# A nanobody at the surface of a DUF4160 protein

Target, a DUF4160 domain-containing protein from Campylobacterales: MNLPTVLRVDGFRFFFFSDEHLPIHIHVEKGDGYMRVELETFKVTKKYKLSTNDEKKILALIEEHQHELMGAWHEYFNC

Starting nanobody: EVQLVESGGGLVQAGGSLRLSCVASGISISNYIMAWYRQPPGNERDWVATIGSYSINYADSVKGRFTVSRDNAKNTLYLQMNSLEPEDTATYYCWDQANNIWGQGTLVTVSS

Folding the sequences together gives this model.
Amino acid sequence: MNLPTVLRVDGFRFFFFSDEHLPIHIHVEKGDGYMRVELETFKVTKKYKLSTNDEKKILALIEEHQHELMGAWHEYFNC
Amino acid sequence: EVQLVESGGGLVQAGGSLRLSCVASGISISNYIMAWYRQPPGNERDWVATIGSYSINYADSVKGRFTVSRDNAKNTLYLQMNSLEPEDTATYYCWDQANNIWGQGTLVTVSS
């Protein structure tokens, strides 16, 4: 089960799953496209139907909003 | 061709300090996500630190002791390591996230 949208920018939807484990991952979708990124290391752990340009935009948005995304994760998972 | 070359490793006593360098060519490191990883003898590669345009993140085991930085004019990534412990003994690698390129590593040995 996924959680409500944490951030929506430029057609990208950023969210967490309710059963996430460490390390912290942010999930991102756009249309049929999907990417999963470790929030602290920025390692891309899964990618599907996203252009190189979309990937670059997603990584920039994650870095720009990292504090907000980390805060949302800790608030939801009470840690 | 993108290349990363680490240097500055060596033998140091516990409690000592060392600064590692990672010189990049074929890319400009400014505003890119770069990282340091390390591989202790006989173990898997562990994340140490990541530096981006807006953020710097450290593994819990090195927080307060290690500092990552970069010099855009020299196209060089640095890792300042203070209060070194024997558990910090490893080969240290720099990583370019965008191209998924690794350097060849520099060995750090911390003796007690």

The target site combines a loop, L39 to V44, with a helical surface around E63. Numbering is sequential along each chain and follows no antibody scheme. All structures and effects on binding here are computed, so they are plausible guesses rather than measurements. Each mutant is made from the template, the best design so far.

## CDR2 and its neighbours

Binder R54 is substituted for Y54, which lies against target E63 and E64 and makes a backbone hydrogen bond to E63. What does Y54R do to complex formation?

Prediction: Complex formation is favoured, and this mutant becomes the template. R54 keeps both E63 contacts but leaves E64, while binder S53 gains a hydrogen bond to E63. Positive charge may suit this acidic patch, although no salt bridge appears.

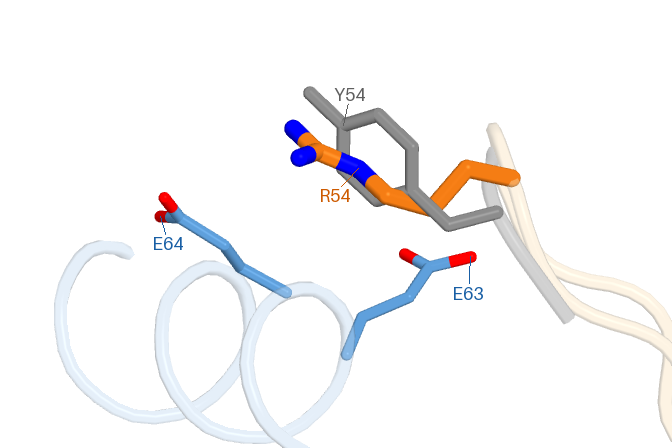
Y54R, with the old side chain gray, the new one orange, and target E63 and E64 blue. The close-ups each come from a single predicted structure, whose polar contacts are dashed; the discussion ignores those that don't recur across predictions.

Binder G52 only grazes target E63. Is G52R predicted to be the better binder?

Prediction: No, far worse, with no reliable binding pose. Despite the nearby glutamate, a charge may be poorly tolerated beside the target's nonpolar F42.

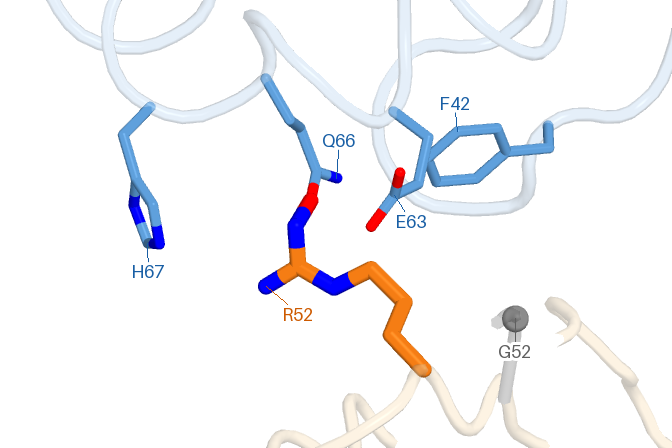
G52R with target F42, E63, Q66 and H67.

Binder I33 rests on target F42, while S53 and R54 hydrogen-bond to target E63. Does combining I33N, S53V and R54W damage the interface?

Prediction: Yes, binding likely suffers badly, and the pose becomes uncertain. A nonpolar contact, a hydroxyl and a charge are replaced together, so none can be singled out.

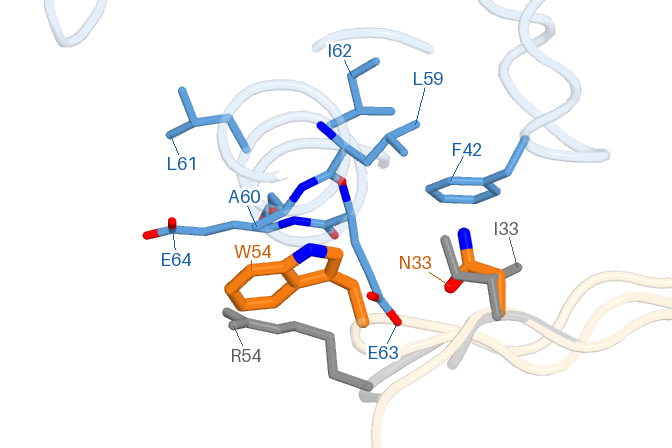
R54W and I33N overlaid on the template's pose, with target F42, L59, E63 and E64.

Binder N57 touches target E40 and hydrogen-bonds to its backbone. Would ordering N57I give you a better binder?

Prediction: No, a much worse one that cannot be placed with confidence. Isoleucine's side chain cannot hydrogen-bond, which probably costs an anchor on the loop.

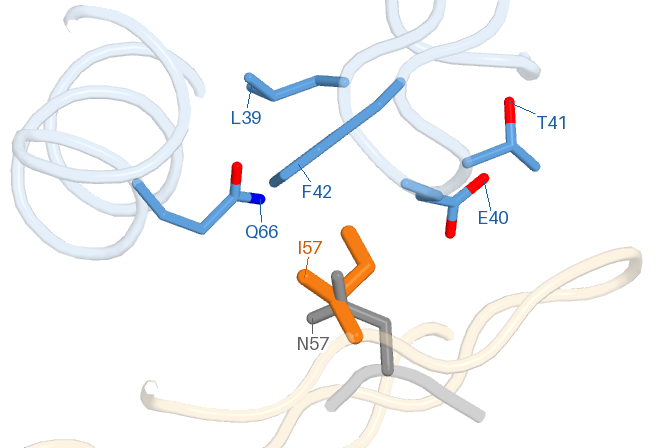
N57I with target L39 to F42 and Q66.

Binder T50 sits against target T41 and hydrogen-bonds to its backbone. Is T50R likely to make the binder stickier?

Prediction: No, likely far less sticky. No convincing complex emerges, perhaps because arginine is too long for the close approach that threonine allows.

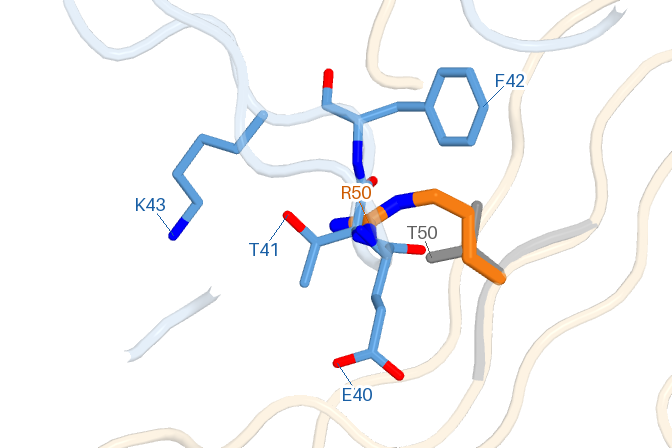
T50R overlaid on the template's pose, with target E40 to K43.

Binder G52 hardly reaches target E63, whereas S53 and S55 bond to it through both backbone and side chain. How do G52F, S53T and S55T together affect complex formation?

Prediction: Complex formation is favoured, and all three changes join the template. F52 nestles against target F42, L59, A60 and E63, and both threonines preserve the hydrogen bonds. Binder I33 now reaches L59, although R54 stops leaning on E63 and Q97 loses a hydrogen bond to the F42 backbone. A ring filling the nonpolar space between loop and helix is a plausible explanation, but no mutant isolates it.

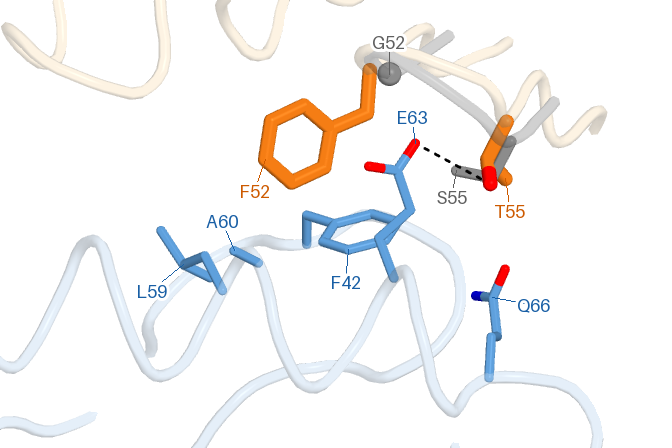
S55T and G52F with target F42, L59, A60, E63 and Q66.

## CDR1

Binder S30 has no lasting contact with the target. Is S30K predicted to be the better binder?

Prediction: No, comparable, and the template keeps S30. Binder Q97 gains a bond to the target's F42 backbone and F52 loses touch with target A60. K30 itself makes no steady contact, which probably explains the neutral result.

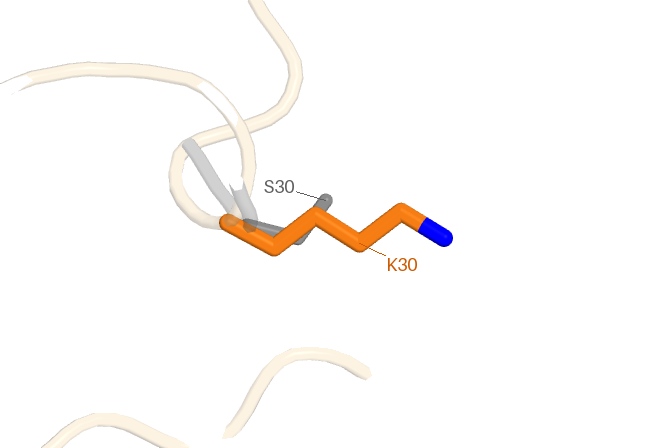
S30K, with no target residue near enough to draw.

Binder I33 lies against target F42 and L59. Does I33R damage the interface?

Prediction: Yes, binding likely suffers severely, leaving no dependable pose. Burying a long, charged side chain against these hydrophobic residues is presumably costly.

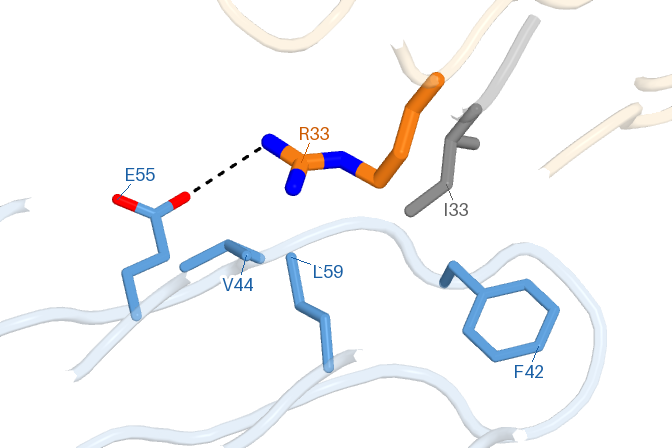
I33R with target F42, V44, E55 and L59.

## Across the three CDRs

Binder T55 hydrogen-bonds to target E63, and N57 to the target's E40 backbone. In CDR3, Q97 skims target F42, V44, E55 and L59. Would ordering T55F, N57L and Q97L together give you a better binder?

Prediction: No, a far worse one with no settled pose. All three side chains lose their polar groups. The result echoes N57I, but the other changes may contribute.

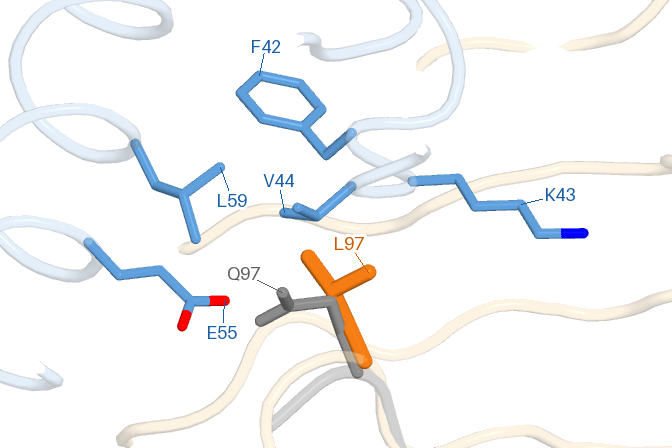
Q97L overlaid on the template's pose, with target F42 to V44, E55 and L59.

Binder F52 contacts target F42, L59, A60 and E63, while T53 and N57 bond to target E63 and E40 respectively. Are F52M, T53K and N57I together likely to make the binder stickier?

Prediction: No, likely much less sticky, and its placement is uncertain. N57I was harmful alone in an earlier template and may suffice here, so little follows about the other two changes.

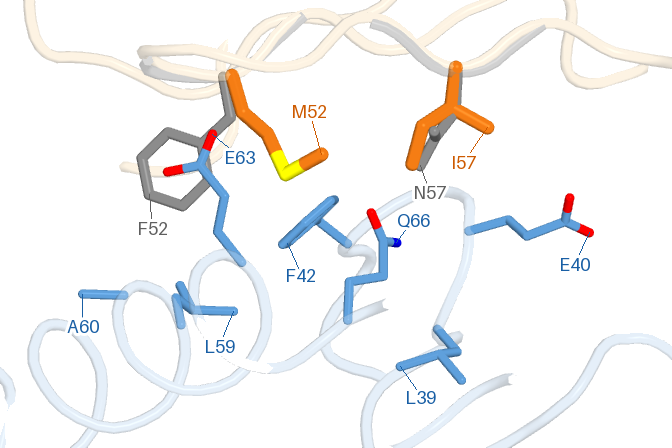
F52M and N57I overlaid on the template's pose, with target E40, F42, L59 and E63.

Binder I33 touches target F42 and L59, which Q97 only brushes, and T50 bonds to target T41. What do I33V, T50L and Q97L do to complex formation?

Prediction: Complex formation is strongly disfavoured, with no trustworthy pose. Losing the T50 hydroxyl is one possible cause, and reduced packing from the shorter valine is another.

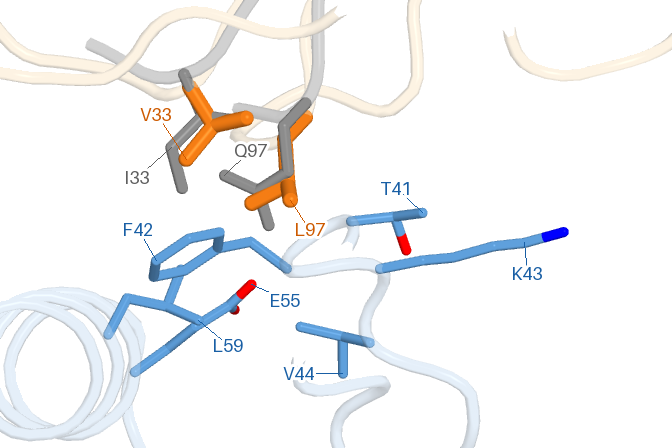
Q97L and I33V with target T41 to V44, E55 and L59.

Binder Y32, in CDR1, leans on target K56, while T55 and N57 bond to target E63 and E40. Is the mutant with Y32F, T55H and N57Y predicted to be the better binder?

Prediction: No, far worse, and no clear binding arrangement emerges. Rings at 55 and 57 may disrupt hydrogen bonds that depend on compact side chains, though the changes cannot be separated.

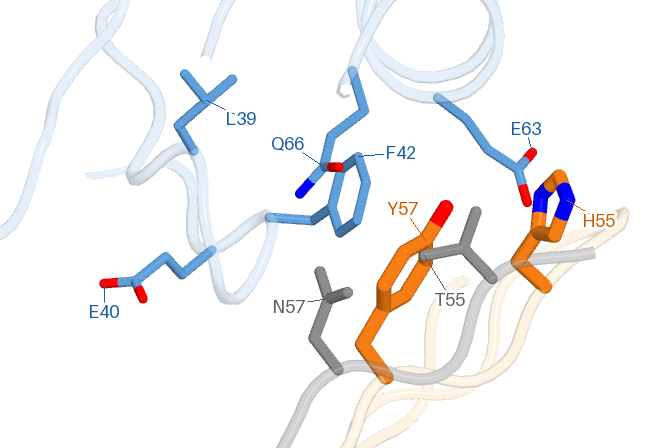
N57Y and T55H with target E40, F42, E63 and Q66.

Binder Y32 touches target K56, T50 bonds to the target's T41 backbone, and T53 bonds to target E63. Does combining Y32N, T50Q and T53S damage the interface?

Prediction: Yes, binding likely suffers greatly, and the pose is unresolved. Serine at 53 bonded to E63 in earlier templates, so the longer side chain at 50 is a likelier suspect. Y32N cannot be excluded.

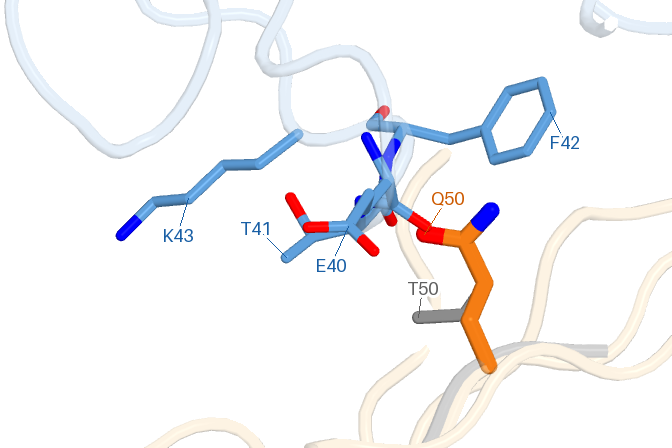
T50Q overlaid on the template's pose, with target E40 to K43.

## Along the target loop

Binder I33 makes nonpolar contact with target F42 and L59. Would ordering I33T give you a better binder?

Prediction: No, a much worse one. T33 only grazes target T41, F42 and L59, and binder T53 loses its backbone bond to target E63. New contacts from binder R54 to E63, and from Q97 to target F42 and K43, do not compensate. Threonine is probably too small and polar for this patch.

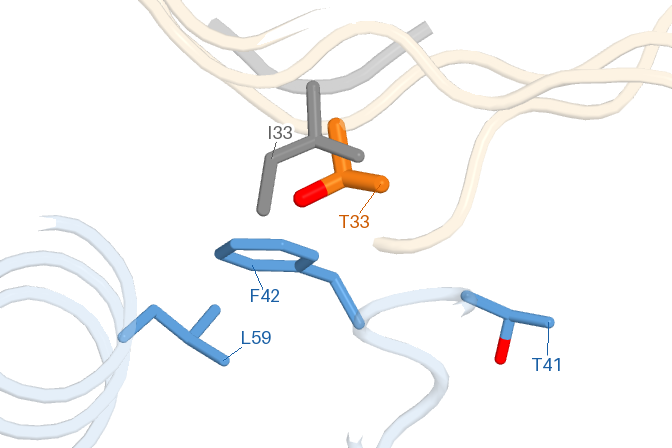
I33T with target T41, F42 and L59.

Binder T50 still touches target T41 and bonds to its backbone. With F52, T53 and T55 now present, is T50R likely to make the binder stickier?

Prediction: No, again likely far less sticky, without a credible pose. The altered CDR2 apparently accommodates arginine no better.

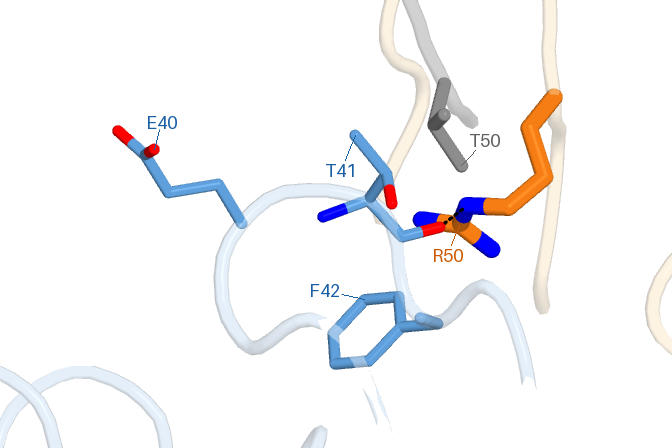
T50R with target E40, T41 and F42.

The amide of binder N57 bonds to the target's E40 backbone. How does N57F affect complex formation?

Prediction: Complex formation is strongly disfavoured, and the binder has no well-defined position. Like isoleucine, phenylalanine lacks a polar group, which again suggests that this hydrogen bond matters.

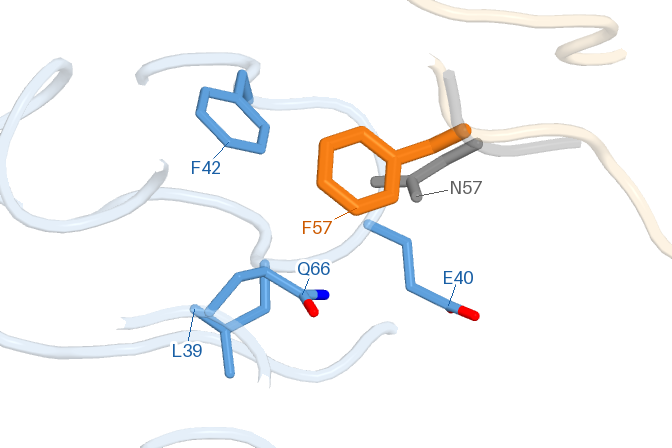
N57F with target L39, E40, F42 and Q66.

## The target helix and K43

The ring of binder Y32 rests against target K56. Is Y32Q predicted to be the better binder?

Prediction: Yes, better, and it becomes the template. Q32 makes no steady contact with the target, so the contacts do not explain the gain.

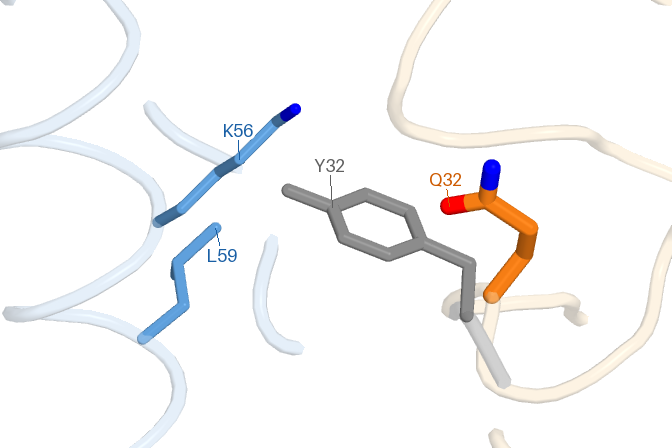
Y32Q with target K56 and L59.

Binder F52 sits among target F42, L59, A60 and E63, and N57 now bonds to target Q66 as well as E40. In CDR3, W95 lies against target K43. Does combining F52W, N57H and W95E damage the interface?

Prediction: Yes, binding likely suffers badly, although the new contacts look attractive. W52 keeps the same partners, H57 keeps both hydrogen bonds and adds packing, and E95 forms a salt bridge with K43. Binder Y37, T55 and Q97 also gain contacts. However, I33 leaves target L59, T50 loses its bond to target T41, and Q97 loses one to target E55. These losses may reflect a poorer overall fit, with no single change clearly responsible.

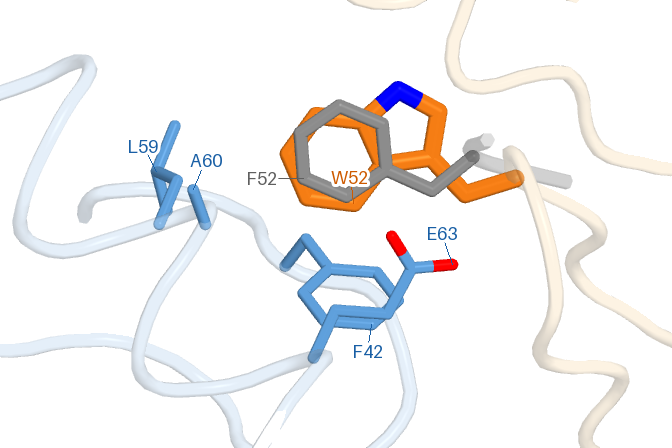
F52W with target F42, L59, A60 and E63.

## The whole interface

The best design carries Y32Q, G52F, S53T, Y54R and S55T, and is predicted to bind far better than the starting nanobody, in a confidently modelled pose.

Its sequence: EVQLVESGGGLVQAGGSLRLSCVASGISISNQIMAWYRQPPGNERDWVATIFTRTINYADSVKGRFTVSRDNAKNTLYLQMNSLEPEDTATYYCWDQANNIWGQGTLVTVSS

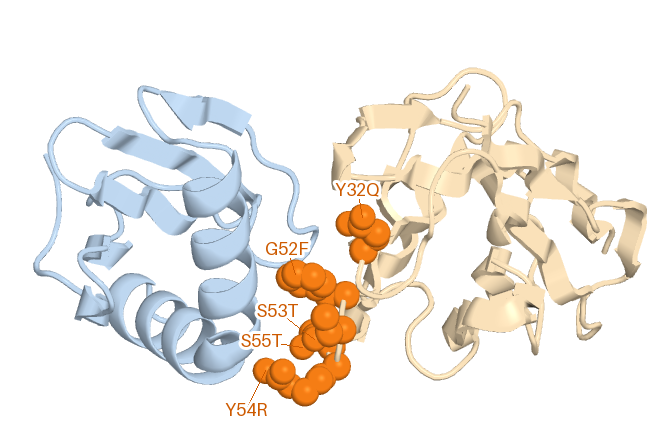
The final complex, with the target pale blue, the binder pale orange and the changed side chains as orange spheres.

The predictions favour a binder that covers the target's F42 and L59 with hydrophobic side chains, here I33 and F52. They also favour a CDR2 that surrounds target E63 with hydrogen bonds, from its backbone and from small hydroxyl side chains at 53 and 55, with arginine preferred to tyrosine at 54.

Compact, polar binder residues T50 and N57 hold the target loop by its backbone. Binder W47 covers target E40 and T41, W95 rests on target K43, and Q97 bonds to target E55. At the binder's edge, glutamine is preferred to tyrosine at 32, and 30 tolerates lysine.

The predictions argue against arginine at binder positions 33, 50 and 52, a small polar residue at 33, and nonpolar replacements for N57.